The target is a SET domain-containing protein from Aestuariispira insulae, or possibly one domain of it. The site spans an exposed strand and its neighbouring turn, with parts of the N-terminal and C-terminal regions on its flanks. The binder is an 89-residue minibinder. Every structure and binding outcome here comes from prediction, and none from experiment.

Target sequence: MEKGPSQAGESVWTDDQIPDLPGKLSHRIDGIEVRETGSQTKGRGLFAIRPIPAKTVLDLSPVHIIPPADYRIIRDLGCRHHIFAWDQHNGEEISAAIAYGILSFCNHGDQPNARIARDMAGCRMALISTCDIRADEEITIRYFNTRFRDEPN

Starting binder: QNPSFAVDLFLRIRADGNTVYVFVALEEEDDEERLRLRIVKDGKTYDLSFDLDKITDEAVERIIRRALKELFGLDPEDLEFEVLSPRGR

Structure prediction before any mutation:
């Protein structure tokens, strides 16, 4: 396992890589839908109705940016479970975003088949498949906070 | 002010009178996954990048503990983590 700070090409920060996105403010493929997962702790999730190839933009939606001052208040409220982190500010703060897309129903998977990408300049968020997804398979992304959080569902 | 950083996890870490802020991003570049850390302490920013075969919460935690020891001499076993980012769904 070769680890350590990367040397190559040191742009200190890069945006999420986003494939060619539709020119519209929003886009959603046919063939995805929200379903009950059958798990009381997970509730609802996003599912494929039919096979979806890897590297497909599944959902693209505008976001509403929550400025850092507002996020600091929201951080202590239950509604934080329905929003995403956005950008880093002032060294010690973040903005957050409300995503208006169906991607907000994606659950975490330990072996995810999709990822989130942020169009920071266009204030949009995309859900993109990372592998081929079978019909009726749940579409999942990675959350990096499951080990660090000591919070109720 | 630093350039845009697409935050996936935002932590405040306390140890023996020290406070450190850590911002974590998962980035995909040319079908490879890269973990990036932006660490802020005493108004100074430290940027680190890691190319990992498998990014897990355990690996991220170990990398953070190691970085704080190497950068600031903080005891890895004496860190209190607080999640400040929202839980994405």
């Amino acid at each position: 396992m070769e680890k350590g700070p990367s040397q190559a090409g040191e742009s200190v920060w890069t945006d999420d890589q986003i494939p060619d996105l539709p020119g519209k403010l929003s886009h959603r493929i046919d063939g995805i839908e929200v379903r009950e997962t059958g798990s009381q702790t997970k509730g609802r999730g996003l599912f494929a109705i039919r096979p979806i190839p890897a590297k497909t933009v599944l959902d693209l939606s505008p976001v509403h940016i929550i400025p850092p001052a507002d996020y600091r208040i929201i951080r202590d409220l239950g509604c934080r479970h329905h929003i995403f982190a956005w950008d880093q500010h002032n060294g010690e703060e973040i903005s957050a975003a409300i995503a208006y897309g169906i991607l907000s129903f994606c659950n975490h998977g330990d072996q995810p088949n999709a990822r989130i990408a942020r169009d920071m300049a266009g204030c949009r968020m995309a859900l993109i498949s990372t592998c081929d997804i079978r019909a009726d398979e749940e579409i999942t992304i990675r959350y990096f906070n499951t080990r660090f959080r000591d919070e109720p569902n | 002010q630093n350039p845009s950083f697409a935050v996936d996890l935002f932590l405040r870490i306390r140890a023996d009178g020290n406070t450190v802020y850590v911002f974590v991003a998962l980035e995909e570049e040319d079908d490879e996954e890269r973990l990036r850390l932006r660490i802020v302490k005493d108004g100074k920013t430290y940027d680190l990048s890691f190319d990992l075969d498998k990014i897990t919460d355990e690996a991220v935690e170990r990398i953070i503990r190691r970085a704080l020891k190497e950068l600031f001499g903080l005891d890895p076993e004496d860190l209190e983590f607080e999640v400040l980012s929202p839980r994405g769904r």

Each trial edits the incumbent, the best design so far, and is judged against it. Edited residues always belong to the binder, and the residues they touch belong to the target.

Trial 1 puts valine in place of Leu26, arginine in place of Glu29, asparagine in place of Asp47 and glycine in place of Glu58. The first three, on strands, touch target Phe144, Gln17 and Trp13 respectively, while helical Glu58 forms a salt bridge with Arg147. How does predicted binding respond?

Result: It is stronger, and all four edits carry forward. Val26 keeps target Phe144, but the other three make little contact. Binder Thr56 gains target Arg142 as binder Ile55 loses Phe144. These contacts do not explain the gain.

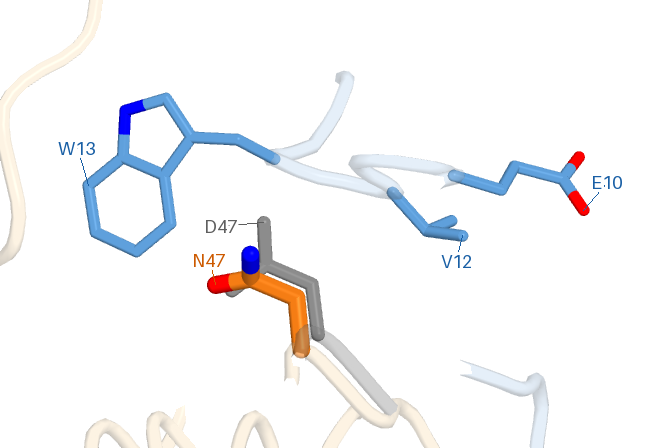
Asparagine (orange, new) in place of Asp47 (gray, old), beside target Glu10, Val12 and Trp13 (blue). Dashes in these pictures mark polar contacts in a single prediction; the text goes by what most predictions agree on, which may be fewer bonds.

Trial 2 puts leucine in place of both Phe50, a strand residue against target Gly4 and Pro5, and Glu61, a helix residue against Phe148. What follows?

Result: The pair is predicted to destabilize the complex. Leu61 keeps target Phe148 and Leu50 moves to Glu2, but binder Phe81 loses Phe148 and binder Asp57 its hydrogen bond to Thr146. Disturbed packing around the helix may be responsible.

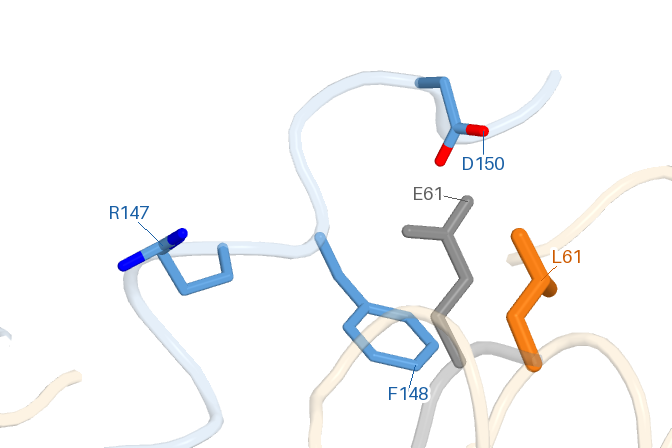
Leucine in place of Glu61, with target Arg147, Phe148 and Asp150.

Trial 3 puts proline in place of Ser4, a loop residue touching target Met120, and glutamine in place of Phe10, a first-strand residue against Glu92 and Ile94. What is the effect?

Result: A predicted gain, making this the incumbent. Pro4 keeps target Met120, while Gln10 keeps Ile94 and hydrogen-bonds to the Glu92 backbone. An amide may suit this polar edge better than a ring, or proline may stiffen the loop. Binder Phe5 loses its hold on target Gln88.

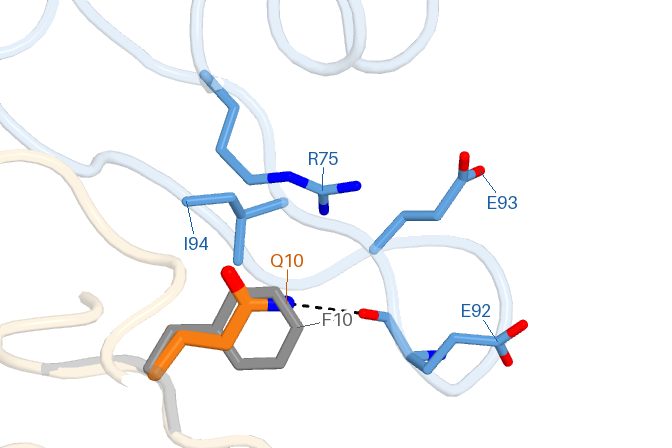
Glutamine in place of Phe10, with target Arg75, Glu92, Glu93 and Ile94.

Trial 4 puts valine in place of Ile55, a loop residue grazing target Arg142 and Phe144, and glutamate in place of Ala59, a helix residue without steady contact. Which way does it go?

Result: Predicted binding is weaker. Yet Val55 packs on target Phe144 and makes a backbone hydrogen bond to Arg142, and binder Arg62 and Arg66 pair with target Glu2. Glu59 stays clear. The added contacts leave the loss unexplained.

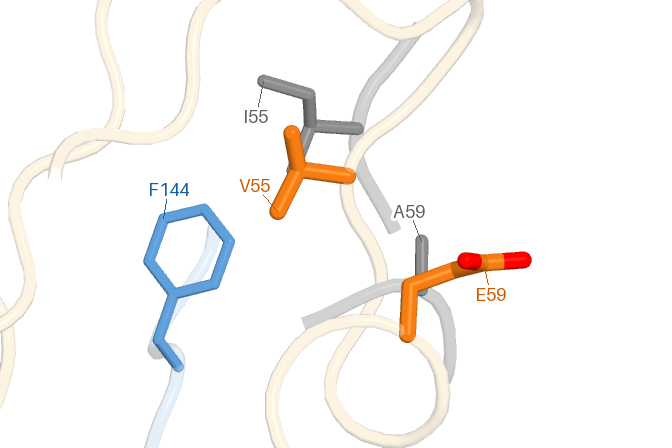
Valine in place of Ile55 and glutamate in place of Ala59, with target Phe144.

Trial 5 puts tyrosine in place of Phe5, whose loop backbone bonds to target Asp87, and glutamine in place of Arg34, a strand residue that bonds to Ser11 and packs on Trp13. What happens?

Result: A large predicted loss, with a shifted pose. Tyr5 adds target Trp13 and Gln88, but Gln34 loses contact and binder Val7 stops packing on Trp86. Arginine's long reach toward the target's N-terminal region may matter.

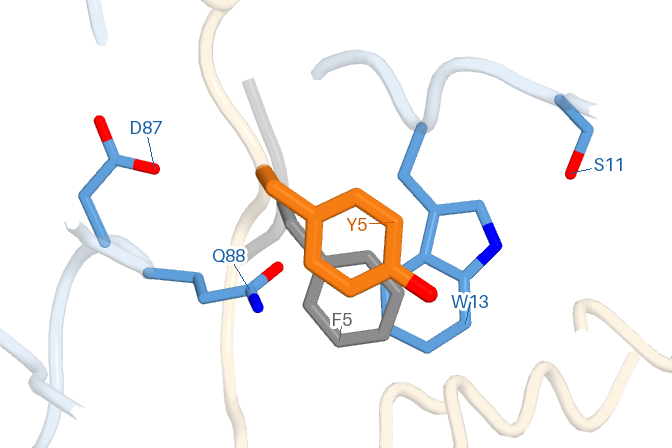
Tyrosine in place of Phe5, with target Ser11, Trp13, Asp87 and Gln88.

Trial 6 puts glycine in place of Gln1, histidine in place of Gln10, isoleucine in place of Arg34 and serine in place of Ala67. Gln10 holds target Glu92 and Ile94, Arg34 holds Ser11 and Trp13, and the others have no steady partner. How does it fare?

Result: Predicted binding is much weaker. The pose shifts and none of the new residues makes steady contact, plausibly because two hydrogen-bonding anchors go at once.

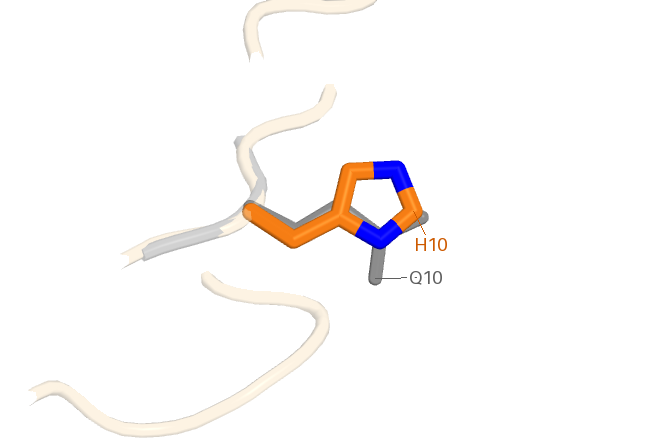
Histidine in place of Gln10, with no target residue near enough to draw.

Trial 7 puts phenylalanine in place of Asn47, tyrosine in place of both Gly58 and Arg87, and methionine in place of Val83. Asn47 and Gly58 only brush the target, loop residue Arg87 touches His81, and strand residue Val83 touches Arg80, Asn145 and Phe148. What does the added bulk do?

Result: It is predicted to destabilize the complex greatly. In a shifted pose, Phe47 reaches target Glu10 and Trp13, and Tyr87 keeps His81, but Met83 leaves Asn145 and Phe148. New aromatic contacts apparently cannot offset the lost packing.

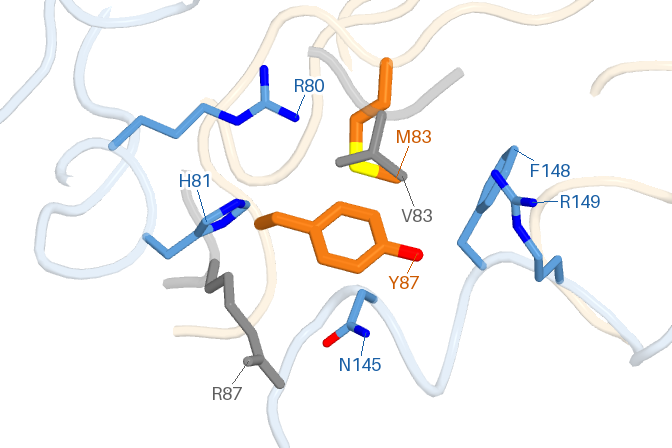
Tyrosine in place of Arg87 and methionine in place of Val83, with target Arg80, His81, Asn145 and Phe148.

Trial 8 puts tyrosine in place of Leu11, lysine in place of both Glu28 and Glu70, and valine in place of Leu84. Leu11 packs on target Phe148, Glu28 pairs with Arg115, Leu84 touches Tyr71 and Arg75, and Glu70 has no steady partner. What is the outcome?

Result: A large predicted loss. The pose shifts, Tyr11 and Lys28 lose contact, and Val84 merely grazes target Tyr71. Repulsion between Lys28 and target Arg115 is one plausible contributor.

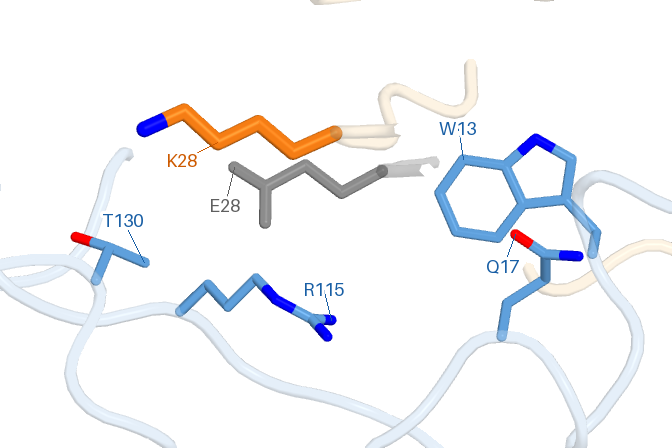
Lysine in place of Glu28, with target Trp13, Gln17, Arg115 and Thr130.

Trial 9 puts alanine in place of both Val7 and Ser85, isoleucine in place of Val40 and lysine in place of Glu61. Loop residue Val7 packs along target Ala85 to Gln88 and Ile94, pairing backbones with Trp86. Val40 touches Gly91, Glu61 touches Phe148, and Ser85 has only glancing contacts. What results?

Result: Predicted binding is far weaker, and no reliable pose emerges. Shrinking the well-packed Val7 is a suspect, but there are no trustworthy contacts to check.

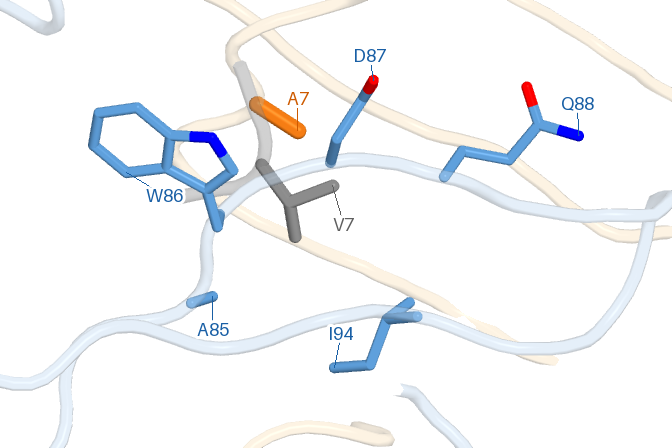
Alanine in place of Val7, with target Ala85 to Gln88 and Ile94.

Trial 10 puts tyrosine in place of Phe5, backbone-bonded to target Asp87, and leucine in place of Phe50, now without steady contact. How do these edits combine?

Result: They give a large predicted loss and a different pose. Tyr5 loses contact and Leu50 lands on target Ile94. The phenylalanines may help shape the binder itself, though neither is tested alone.

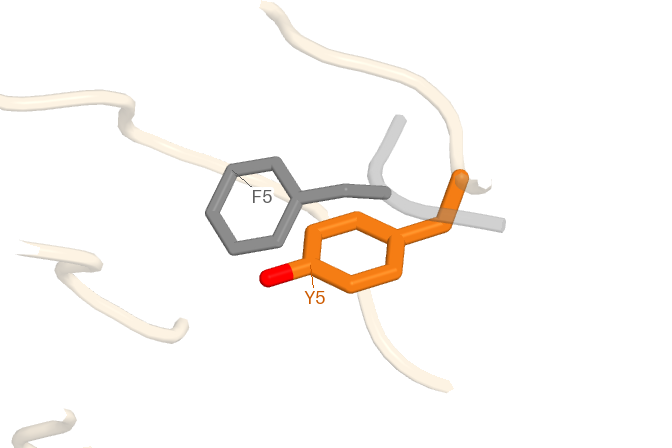
Tyrosine in place of Phe5, with no target residue in range.

Trial 11 puts isoleucine in place of Val40, leucine in place of Glu61, glutamine in place of Arg66 and methionine in place of Leu84. Val40 touches target Gly91, Glu61 Phe148, and Leu84 Tyr71 and Arg75, while Arg66 has no steady partner. What changes?

Result: Predicted binding is much weaker. The binder docks differently, with Leu61 on target Trp13, Gln66 on Gln88, and the other two disengaged. A greasier helix face may encourage this alternative.

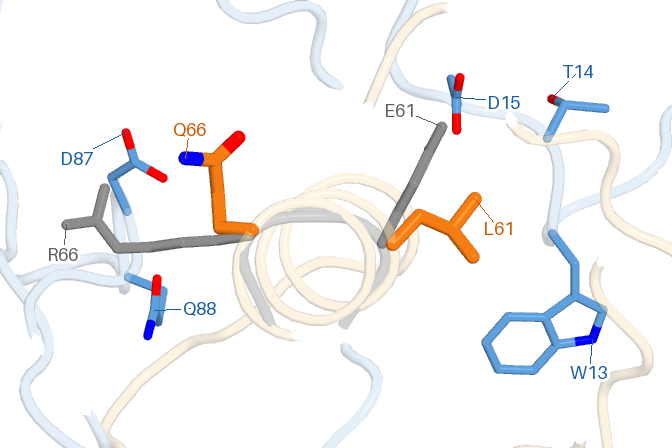
Leucine in place of Glu61 and glutamine in place of Arg66, with target Trp13, Asp15 and Gln88.

Trial 12 puts alanine in place of Arg29 and proline in place of Arg38, both on strands. In the incumbent, Arg29 packs on target Trp13 and pairs with Asp16, and Arg38 hydrogen-bonds to Gln88. How does the complex respond?

Result: The edits are predicted to destabilize it greatly. Both positions lose contact as the pose shifts. Alanine cannot make the salt bridge, and proline, lacking a backbone NH, may distort its strand.

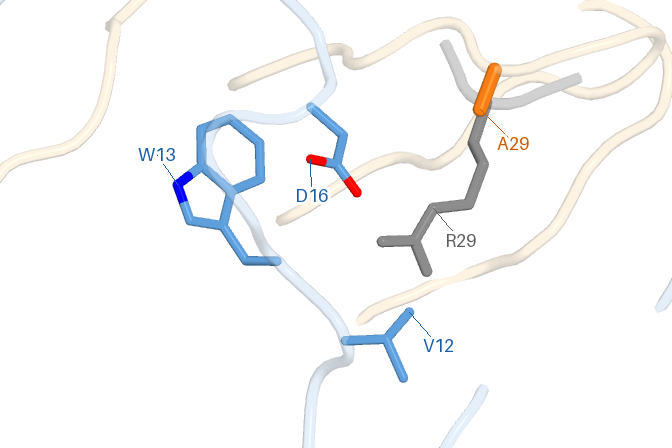
Alanine in place of Arg29, with target Val12, Trp13 and Asp16.

Trial 13 puts leucine in place of Phe23, a strand residue covering target Gln88, Gly91, Glu92 and Ile94, and lysine in place of Glu61, which touches Phe148. What is predicted?

Result: Predicted binding is weaker. Lys61 keeps target Phe148 and adds Glu151, but Leu23 gives up Glu92 and Ile94, and binder Asp57 loses its bond to Thr146. A broad ring probably covers this turn better.

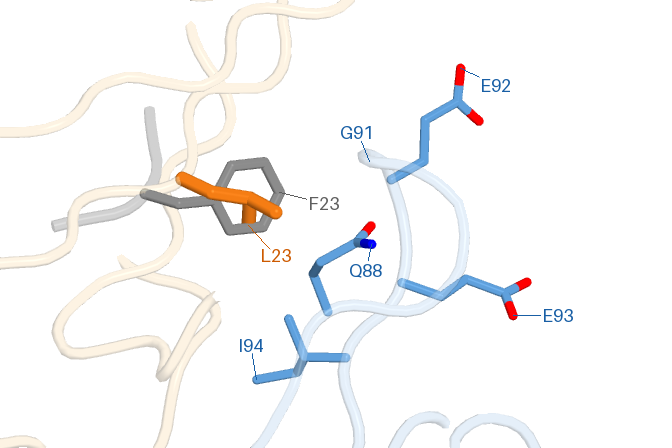
Leucine in place of Phe23, with target Gln88 and Gly91 to Ile94.

Trial 14 puts glutamate in place of Asp8, leucine in place of Glu27, tryptophan in place of Glu82 and methionine in place of Arg89. Asp8 pairs with target Arg118 and touches Phe144, Glu27 touches Trp13, Arg89 touches Tyr143, and Glu82 has no steady partner. What follows?

Result: A large predicted loss, without a dependable pose. The salt bridge may need aspartate's shorter reach, but the cause is unresolved.

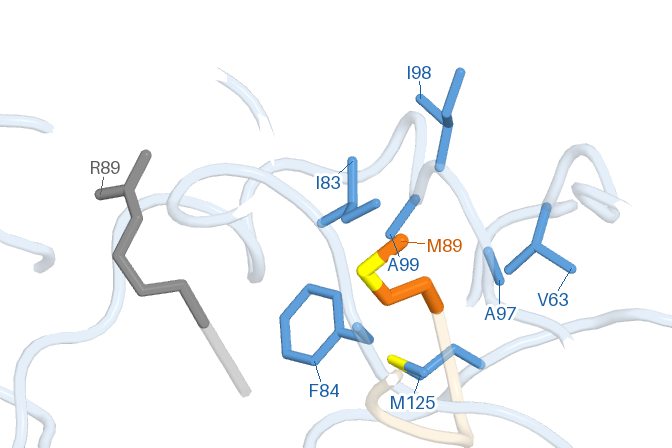
Methionine in place of Arg89, overlaid on the incumbent's pose, with target Val63, Ile83, Phe84 and Met125.

Trial 15 puts asparagine in place of Pro3, alanine in place of Val7, and glutamate in place of both Arg29 and Gly58. Val7 lies along target Ala85 to Gln88 and Ile94, Arg29 holds Trp13 and Asp16, Gly58 brushes Arg147, and Pro3 has no steady partner. What happens?

Result: Predicted binding is far weaker, and the pose shifts. Ala7 retains only a backbone bond to target Arg118, Glu29 grazes Asp15, and Glu58 packs on Arg147. Lost valine packing and an acid facing acids probably both hurt.

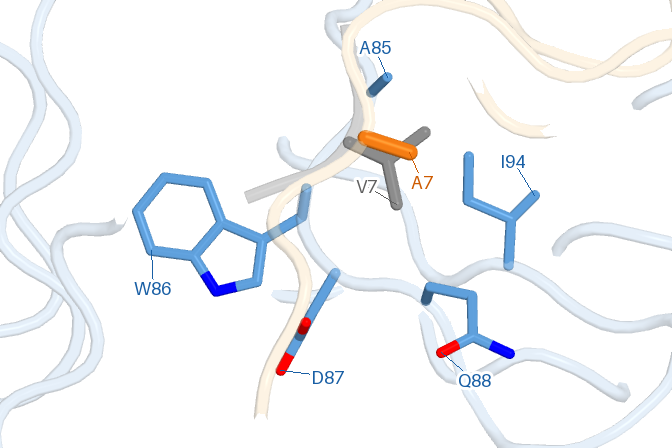
Alanine in place of Val7, beside target Ala85 to Gln88 and Ile94.

Trial 16 puts isoleucine in place of Val26, against target Phe144, and glutamate in place of Asp57, a helix residue that pairs with Arg142, bonds to Thr146 and touches Arg147. What does one extra carbon apiece do?

Result: It brings a large predicted loss and another pose. Ile26 touches target Phe144 and Asn145. Glu57 keeps Arg142 but loses Thr146 and approaches the like-charged Asp15. Length may matter here as well as charge.

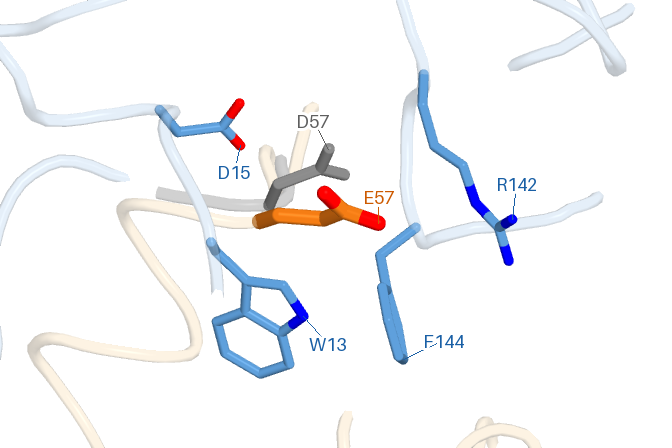
Glutamate in place of Asp57, with target Trp13, Asp15, Arg142 and Phe144.

Trial 17 puts methionine in place of Phe5, backbone-bonded to target Asp87, and leucine in place of Ala6, against Arg118. How does this loop respond?

Result: The pair is predicted to destabilize the complex severely. Both lose contact in a shifted pose, and binder Val7 stops packing on target Trp86. Leucine may crowd the loop, or Phe5 may be needed to shape it.

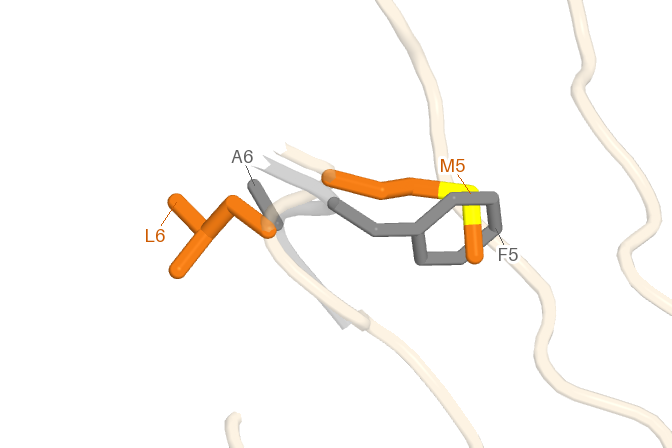
Methionine in place of Phe5 and leucine in place of Ala6, with no target residue close by.

Trial 18 puts glutamate in place of Asn47, which brushes target Ser6, and leucine in place of Val83, which touches Arg80, Asn145 and Phe148. What is the effect?

Result: Predicted binding is essentially unchanged, so the incumbent stays. Glu47 makes no steady contact. Leu83 keeps target Asn145 and Phe148 and trades Arg80 for Arg149, suggesting that either branched side chain fits.

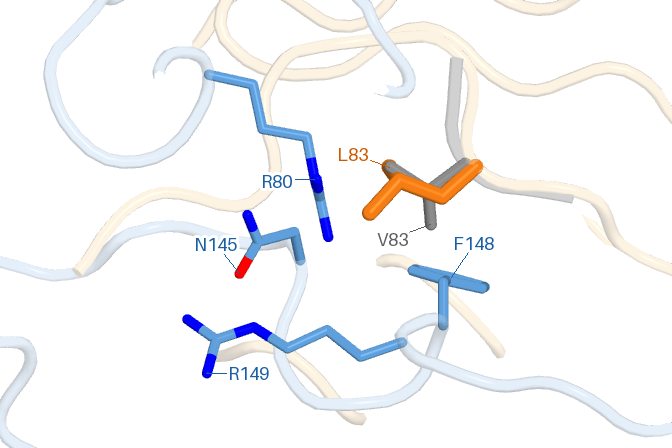
Leucine in place of Val83, with target Arg80, Asn145, Phe148 and Arg149.

The best design comes from trial 3 and includes the edits of trial 1. Its predicted binding is far stronger than the start's, with a confidently modelled interface.

Final binder: QNPPFAVDLQLRIRADGNTVYVFVAVEERDDEERLRLRIVKDGKTYNLSFDLDKITDGAVERIIRRALKELFGLDPEDLEFEVLSPRGR

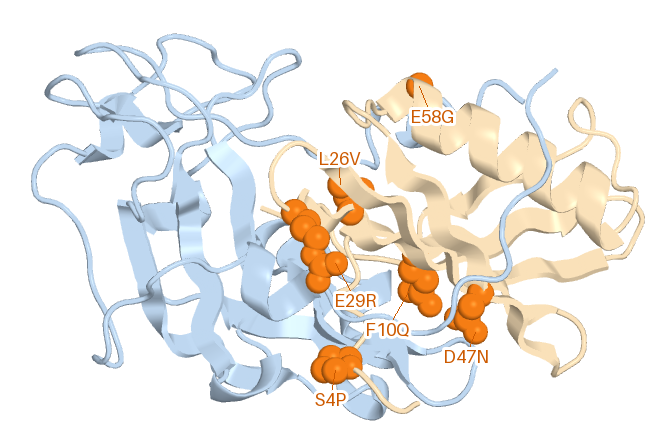
The final complex, with the target pale blue, the binder pale orange and the changed side chains as orange spheres.

The predictions favor a binder that lays Val7 along the target strand at Trp86, preceded by Phe5 and a small Ala6. They favor aromatic Phe23 and polar Gln10 beside target Glu92 and Ile94, and aliphatic residues at binder positions 9, 11, 26 and 83 against target Phe144 and Phe148. Binder Asp8, Glu28 and Asp57 supply acids for target Arg118, Arg115 and Arg142, while binder Arg29 and Arg34 meet target Trp13 and its polar neighbours.

Because edits always come in groups, each preference is an inference. The predictions argue against shrinking binder Val7 or Phe23, replacing Phe5 or Glu61, lengthening the two aspartates, reversing paired charges, or adding bulk merely to make more contacts.